User: The target is the Card1-like endonuclease domain-containing protein from Helicobacter pylori.

Target sequence: MIKQNGIIDEKSLEKIKERKNLSNLLYEHRARIIPLYKRINDSHAKSETINICENNLKLFYKNHQVCVNIDGKEIKLRYSEDEDDFRKYIIGGWFEEYIYCELLELLDKQVIYDLRLNMILGVENTNAAQGDKHPIYAELDIAFSDGKNLYVVECKSGELKNKGVLTTLSTNTQIFGGANAKCILISIDGNLGQGLQEKVKILNIKFIFKDFKKILRIISITLGVDKLWRGVFITQTAFS

Starting minibinder: MVKVVKIKAKDKRSKKKWRTQYAILIDPKKTSDEEKRKIYLKLRKETDGFPFFTNSPELQKLAEK

Predicted structure:
């Protein structure tokens, strides 16, 4: 139903909303899910289905049916996408969706615009001989606009192993948004090593590691997306 | 001077084709918020995506062609 979510279509938005409770459950029990990432990912290489049952945790995918039961709290849902897509969801995509769902509230209130999830950016190929093959320069977890600047959000639920991820995030953000673009790292793991802490500081990345709902609201106020933009769209949302 | 540069964007989650995303090259020291607002609203009305403002050297190079 959100008409200003940019490129993401209504069917994709419906799927994200349908599994919102699962994303919330995974966040609640993130300390148990995150250690399973390697095992779940490795099962793909072994052509094994996702089937985990141990320590009061059940996690299954079969024939577009998902069951997750953690300490007696059970979610069953129809998962319209295939097992490979569910695997990507369970090893990290759920956290991107968790943060995206929080940002949807800001989009609905017209605090932000053009909210996009998993966006691929390329430069237009003007050479007709290459057709529709545009060079890919970036894949962004979350992007949005405040009507002035581009904001890029990287969501990390697992271990931040590769220091190059931060450089790539900053470089891609500046290639498309310029020096004024805003670069945000939202991470479940707040324990960055000294080298990563310095890189975050040097690259001018806003690092967020807890109280995500509160911090995202504080970010919306700091963004300066003000009543001027809300006045243009007042009929779509309640005006505070 | 204000210039509009086209870049391509694609939603990884959907089968939709590449779409144009508009970048608006500005000198941030010389462009008022009122000017930004007018340009943004015009392009948003004419496109199905949000333009954004930038001073990116790479996109500036593309616009000079």
């Amino acid at each position: 139903m959100i008409k200003q979510n940019g490129i993401i279509d209504e069917k994709s938005l419906e799927k994200i909303k349908e599994r919102k409770n699962l994303s919330n459950l995974l966040y609640e029990h993130r300390a148990r899910i995150i250690p399973l990432y390697k095992r779940i990912n490795d099962s793909h290489a072994k052509s094994e289905t996702i089937n985990i049952c141990e320590n009061n945790l059940k996690l299954f995918y079969k024939n577009h049916q998902v069951c997750v039961n953690i300490d007696g709290k059970e979610i069953k849902l129809r998962y319209s996408e295939d097992e490979d897509d569910f695997r990507k969801y369970i090893i990290g995509g759920w956290f991107e969706e968790y943060i995206y769902c929080e940002l949807l509230e800001l989009l609905d209130k017209q605090v932000i615009y053009d909210l996009r999830l998993n966006m691929i950016l390329g430069v237009e190929n003007t050479n007709a001989a290459q057709g529709d093959k545009h060079p890919i320069y970036a894949e962004l977890d979350i992007a949005f606009s405040d009507g002035k600047n581009l904001y890029v959000v990287e969501c990390k639920s697992g271990e931040l192993k590769n220091k190059g991820v931060l450089t790539t995030l900053s470089t891609n953000t500046q290639i498309f948004g310029g020096a004024n673009a805003k670069c945000i790292l939202i991470s479940i793991d707040g324990n960055l090593g000294q080298g990563l802490q310095e890189k975050v500081k040097i690259l001018n990345i806003k690092f967020i590691f807890k109280d995500f709902k509160k911090i995202l609201r504080i970010i919306s106020i700091t963004l300066g997306v003000d009543k001027l933009w809300r006045g243009v769209f007042i009929t779509q949302t309640a005006f505070s | 001077m204000v210039k509009v540069v086209k870049i391509k964007a694609k939603d990884k989650r959907s089968k939709k084709k590449w779409r144009t995303q508009y970048a608006i090259l500005i000198d941030p020291k010389k462009t008022s918020d009122e000017e930004k607002r007018k340009i943004y609203l015009k392009l948003r009305k004419e496109t199905d995506g949000f333009p954004f403002f930038t001073n990116s050297p790479e996109l500036q190079k593309l616009a000079e062609k």

Advisor: All structures and effects discussed here are computed predictions, untested by experiment.

User: What does Lys16→Arg + Glu58→Ile do to the starting binder?

Advisor: Predicted binding is essentially unchanged, so the starting design remains the parent. In a binder loop, Arg16 adds a salt bridge to target Asp9, which lysine already touches. In the second helix, Ile58 meets target Ile175 just as glutamate does.

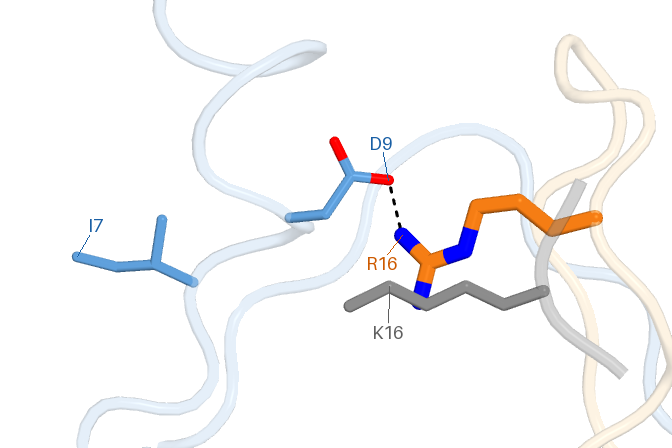
Lys16→Arg near target Ile7 and Asp9, with the old side chain gray, the new one orange and target residues blue. In every panel, a dashed line is a polar contact in that particular model; only those that persist from model to model count as bonds in the text.

User: What about Lys8→Asn + Asp33→Met?

Advisor: This pair is predicted to diminish binding. The parent's Lys8, in the first strand, pairs its backbone with target Gly122 and rests against target Glu124 and His134. Asp33, in the binder's first helix, forms a salt bridge with target Lys148. The mutant cannot be placed reliably, so its contacts are unknown.

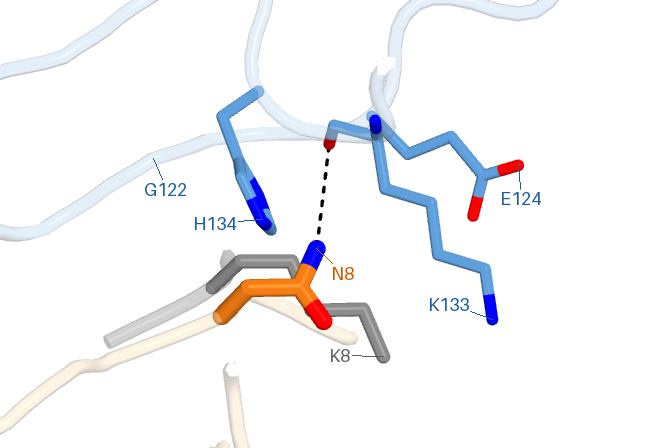
Lys8→Asn near target Gly122, Glu124 and His134.

User: And Phe53→Gln?

Advisor: Binding is predicted to diminish. Phe53, in the binder's third strand, lies against target Gly147 and Lys148. Polar glutamine may be a poor substitute for that flat ring, though there is no dependable model of the mutant complex to show it.

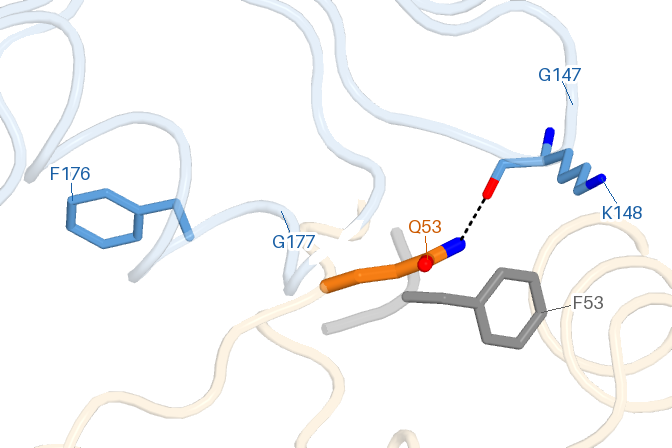
Phe53→Gln beside target Gly147 and Lys148.

User: How does Pro51→Leu + Asn55→Asp fare?

Advisor: It is predicted to boost binding, and both mutations enter the parent. Pro51 has no stable contact, whereas Leu51 hydrogen-bonds through its backbone to target Asp114 and Ser145. Proline lacks an amide hydrogen, so replacing it plausibly helps the third strand dock. Binder Asp55 keeps asparagine's bond to the backbone of target Ala179. Neither mutation is tested alone.

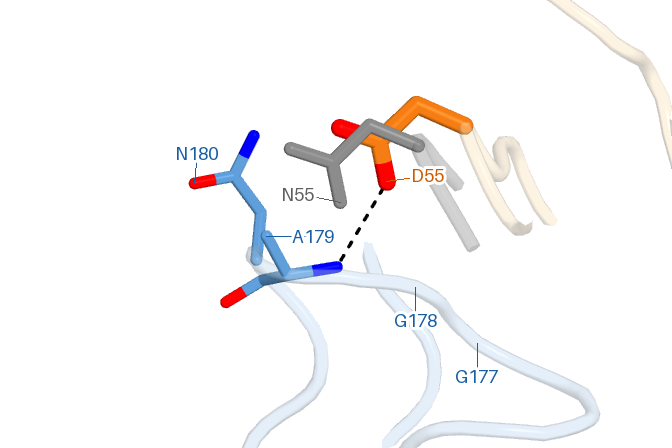
Asn55→Asp near target Gly178, Ala179 and Asn180.

User: What happens with Lys10→Leu + Asp11→Ala?

Advisor: These first-strand mutations are predicted to diminish binding. Leu10 retains the backbone bond to target Ile120 and adds side-chain contact, while position 11 only grazes the target either way. Binder Arg37 gains a bond to target Tyr113, and binder Trp18 leaves target Gly122. These shifts offer no clear explanation.

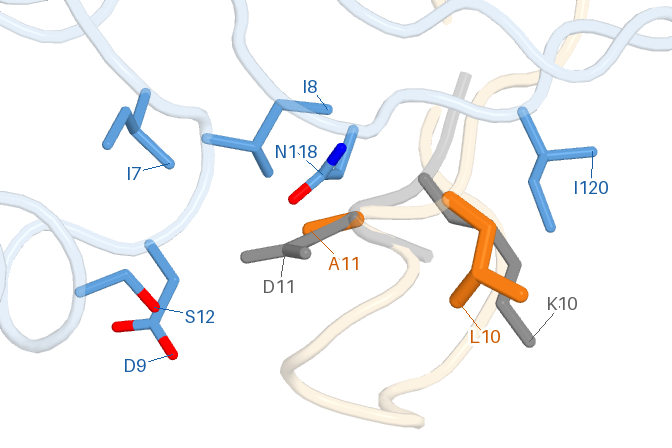
Lys10→Leu + Asp11→Ala near target Ile8, Asn118 and Ile120.

User: And Lys10→Glu + Leu62→Gln?

Advisor: The prediction hardly moves, and the parent stays. Glu10 keeps the backbone bond to target Ile120 despite the reversed charge, as expected of a main-chain interaction. In the second helix, Gln62 loosens leucine's contact with target Val123.

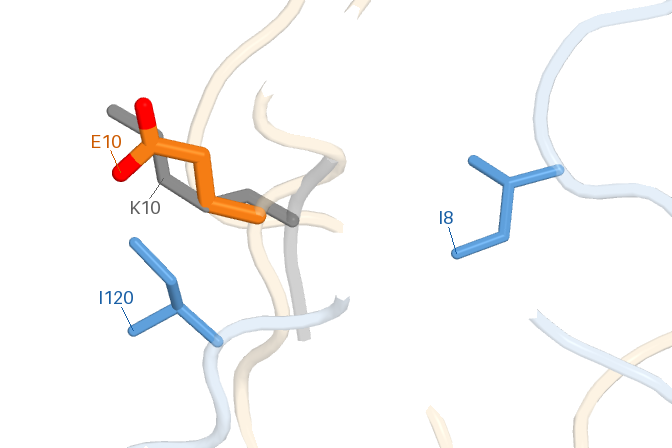
Lys10→Glu beside target Ile8 and Ile120.

User: What does Asp33→Pro do?

Advisor: It leaves predicted binding about level and is not kept. The salt bridge to target Lys148 disappears, and proline only brushes target Trp229. That bridge seems dispensable, although new contacts, such as binder Arg37 with target Trp229, may compensate.

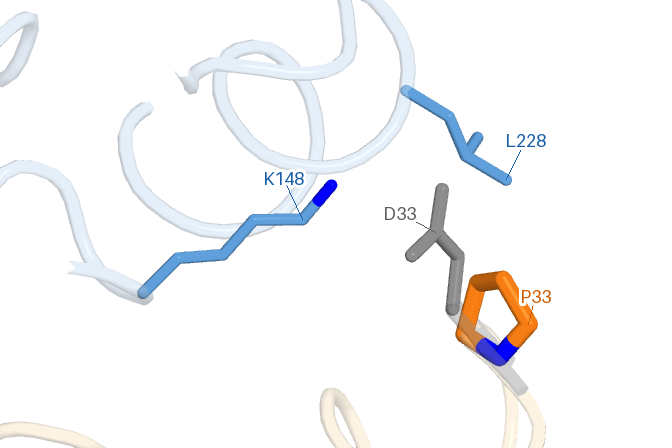
Asp33→Pro near target Lys148 and Leu228.

User: How about Leu59→Phe?

Advisor: This mutation is predicted to boost binding and joins the parent. From the second helix, leucine touches target Phe176, while phenylalanine reaches target Val123 as well, probably covering this hydrophobic patch more fully. Elsewhere, binder Arg37 and Leu41 engage target Tyr113, although binder Lys8 loses a salt bridge to target Glu124.

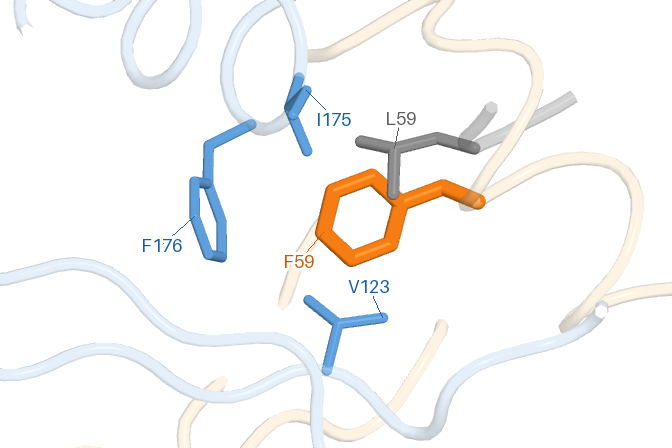
Leu59→Phe among target Val123, Ile175 and Phe176.

User: What comes of Gln21→Phe + Asp33→Ala?

Advisor: Binding is predicted to diminish sharply. Gln21, in the second strand, skims target Ile8 and Arg116, but Phe21 finds no lasting partner. Ala33 gives up the salt bridge to target Lys148, and other first-helix contacts fall away. Since proline is tolerated at 33, the bulky ring at 21 is a suspect, though this trial does not isolate it.

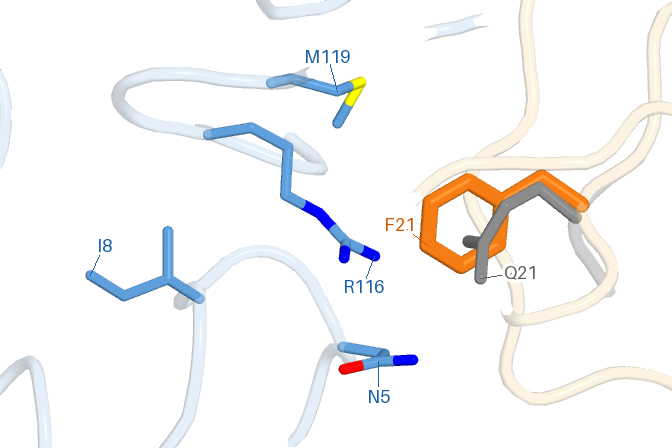
Gln21→Phe near target Ile8, Arg116 and Met119.

User: And Asp48→Ser?

Advisor: No real change is predicted, so the parent keeps aspartate. This loop position trades contact with target Lys3 for a glancing approach to target Arg116, while binder Arg13 gains a salt bridge to target Glu96.

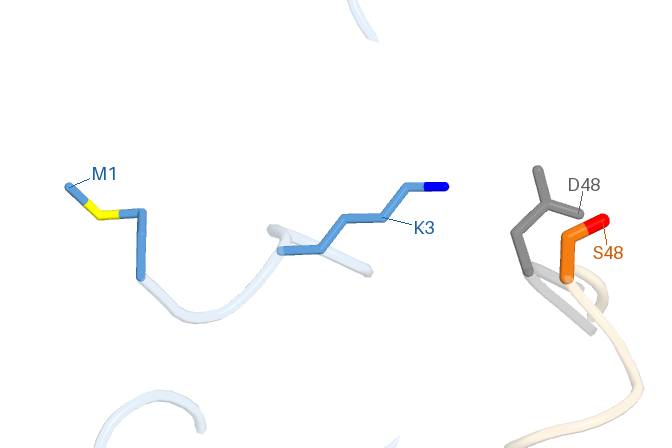
Asp48→Ser near target Met1 and Lys3.

User: What about Lys10→Ile + Asp55→Tyr?

Advisor: Together they are predicted to diminish binding. Ile10 preserves the backbone pairing with target Ile120. Tyr55, however, loses aspartate's bond to the backbone of target Ala179, and binder Thr54 loses its bond to target Gly178. A short polar side chain probably fits this target loop better than a large ring.

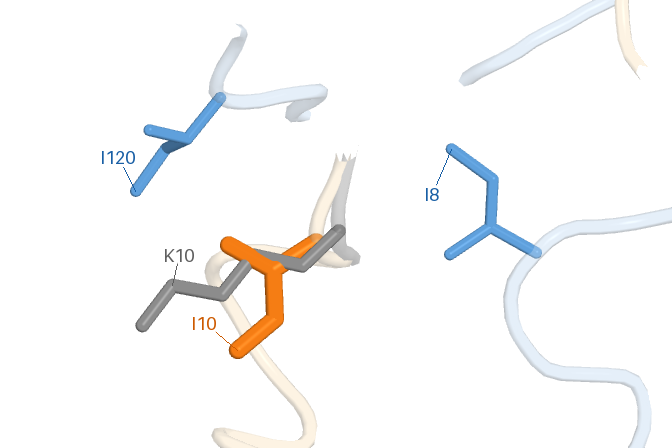
Lys10→Ile beside target Ile8 and Ile120.

User: How does Phe59→His + Lys61→Asn compare with the parent?

Advisor: Predicted binding diminishes. His59 still touches target Val123 and Phe176, and even adds hydrogen bonds to the target backbone at Ile175 and Phe176. Binder position 61 has no persistent contact either way. The patch may prefer a nonpolar ring, though asparagine could also unsettle the binder's helix.

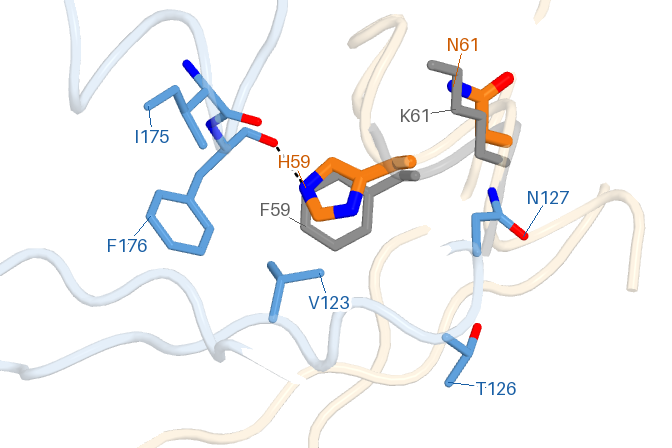
Phe59→His + Lys61→Asn with target Val123, Ile175 and Phe176.

User: And Lys10→Trp + Trp18→Ile?

Advisor: The combination is predicted to diminish binding. Trp10 keeps the backbone bond and leans on target Ile120, but in the binder's loop Ile18 loses the contact that Trp18 makes with that same residue. A ring at 10 apparently cannot stand in for the one at 18.

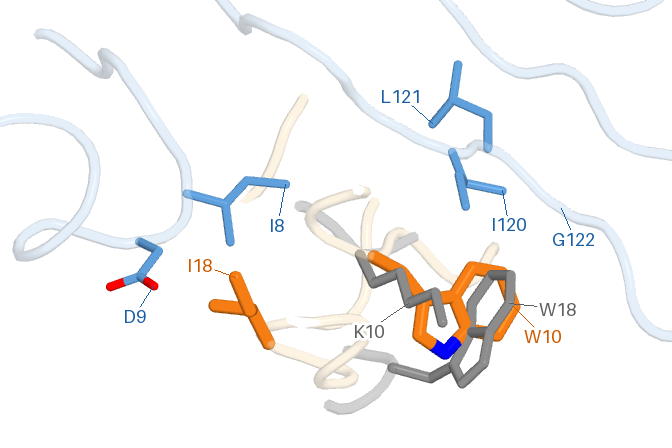
Lys10→Trp + Trp18→Ile near target Ile120, Leu121 and Gly122.

User: What does Asp11→Ser + Gln21→Ala do?

Advisor: It is predicted to boost binding greatly and becomes the parent. Binder Asp11 hydrogen-bonds to target Ser12 but sits near the like charge of target Asp9. Neutral Ser11 removes that pairing, and small Ala21 lightly touches target Leu121. Binder Ile7 now settles against target Leu121 and Phe176, and binder Lys36 bonds to target Asn149. Less repulsion and less bulk may both help, but charge removal is no guarantee, given the earlier trial containing Ala11.

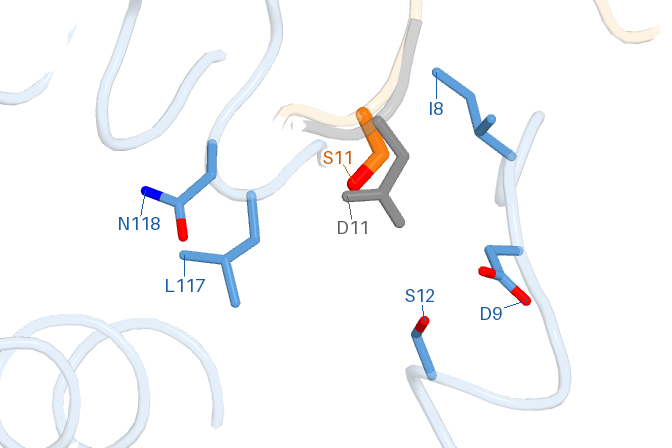
Asp11→Ser near target Asp9, Ser12 and Asn118.

User: What about Lys12→Phe + Leu62→Phe?

Advisor: Predicted binding diminishes steeply. In the binder's loop, Phe12 keeps the backbone bond to target Asn118 but cannot reproduce lysine's salt bridge with target Glu139. Binder position 62 shifts from target Ile136 to Val123 and Asn125. A nonpolar ring beside a carboxylate is a likely cost, though Phe62 may contribute.

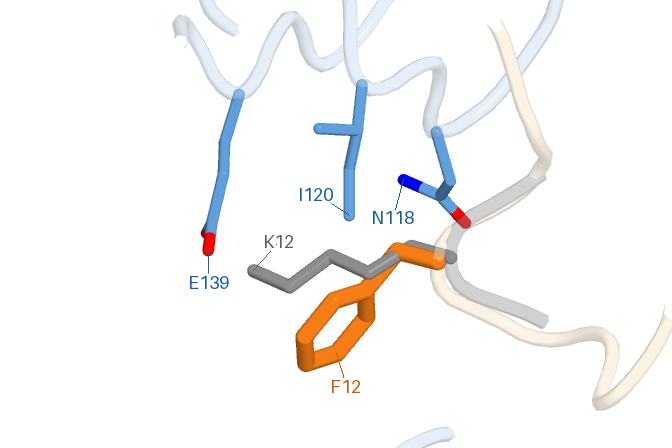
Lys12→Phe with target Asn118, Ile120 and Glu139.

User: And Phe52→Glu?

Advisor: This single mutation is predicted to diminish binding severely. From the third strand, Phe52 nestles among target Leu121, Leu150 and Phe176. Glutamate retains only Leu150 of these, also bonding to its backbone. That bond probably cannot repay the lost hydrophobic contact and the cost of burying a charge.

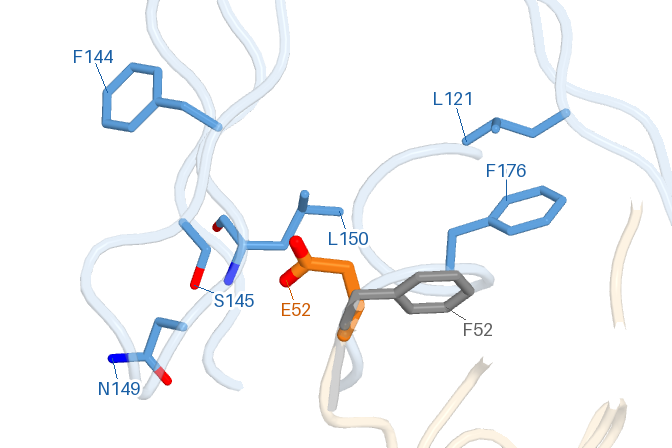
Phe52→Glu among target Leu121, Leu150 and Phe176.

User: How does Lys12→Trp + Tyr40→Leu fare?

Advisor: Binding is predicted to diminish greatly. Like phenylalanine, Trp12 forfeits the salt bridge to target Glu139. In the first helix, Leu40 still meets target Tyr113 and Gly147 but loses tyrosine's contact with target Ser145 and hydrogen bond to target Asp114. Either mutation could be responsible.

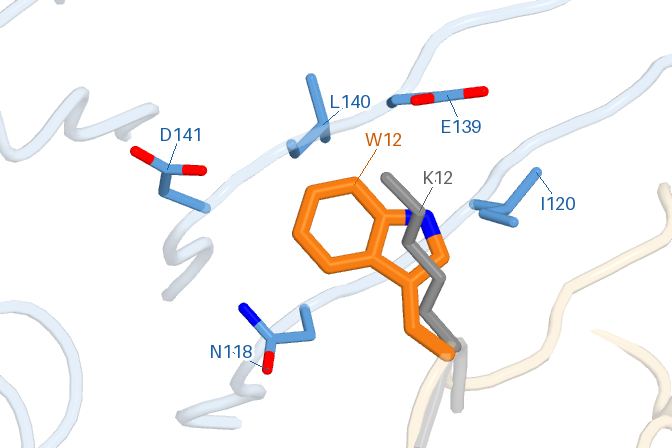
Lys12→Trp near target Asn118, Ile120 and Glu139.

User: What happens with Asp33→Ala + Thr54→Ser?

Advisor: The pair is predicted to diminish binding markedly. Ala33 lets go of target Lys148, while Ser54 keeps threonine's contacts with target Phe176 and Gly177. Binder Ser14 and Lys36 also lose hydrogen bonds to the target. The contacts do not readily explain so large an effect. Threonine's branching may support the third strand, but Ala33 also appears in the earlier sharp loss with Phe21.

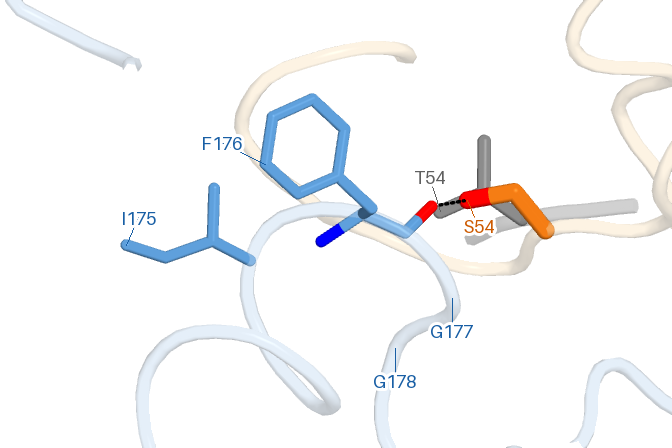
Thr54→Ser beside target Phe176, Gly177 and Gly178.

User: Which design is best overall?

Advisor: The one carrying Asp11→Ser + Gln21→Ala + Pro51→Leu + Asn55→Asp + Leu59→Phe. Together these are predicted to boost binding greatly over the start, with a confidently modelled interface.

Final sequence: MVKVVKIKAKSKRSKKKWRTAYAILIDPKKTSDEEKRKIYLKLRKETDGFLFFTDSPEFQKLAEK

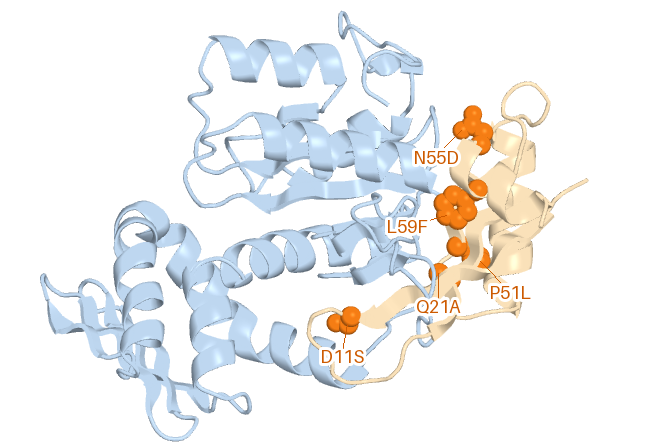
The final complex, with the target pale blue, the binder pale orange and side chains that differ from the start as orange spheres.

User: What does this target want from a binder?

Advisor: The predictions favor hydrophobic cover around target Leu121, Leu150 and Phe176, supplied by binder Ile7, Phe50, Phe52 and Phe59. Single mutations support phenylalanine at 52 and 59, and at 53 beside target Lys148. Backbone hydrogen bonds frame this core: binder positions 8, 10 and 12 pair with target Gly122, Ile120 and Asn118, and a non-proline residue at 51 reaches target Asp114.

Less directly, since the evidence comes from paired mutations, they favor a positive side chain at 12 facing target Glu139, tryptophan at 18, tyrosine at 40, threonine at 54, a short polar residue at 55, and small neutral residues at 11 and 21.

They argue against a charge at 52, polar replacements at 53 or 59, and, more tentatively, alanine at 33 or bulky rings at 12, 21 and 55. An added salt bridge or hydrogen bond does not by itself ensure better predicted binding, especially when it costs hydrophobic contact.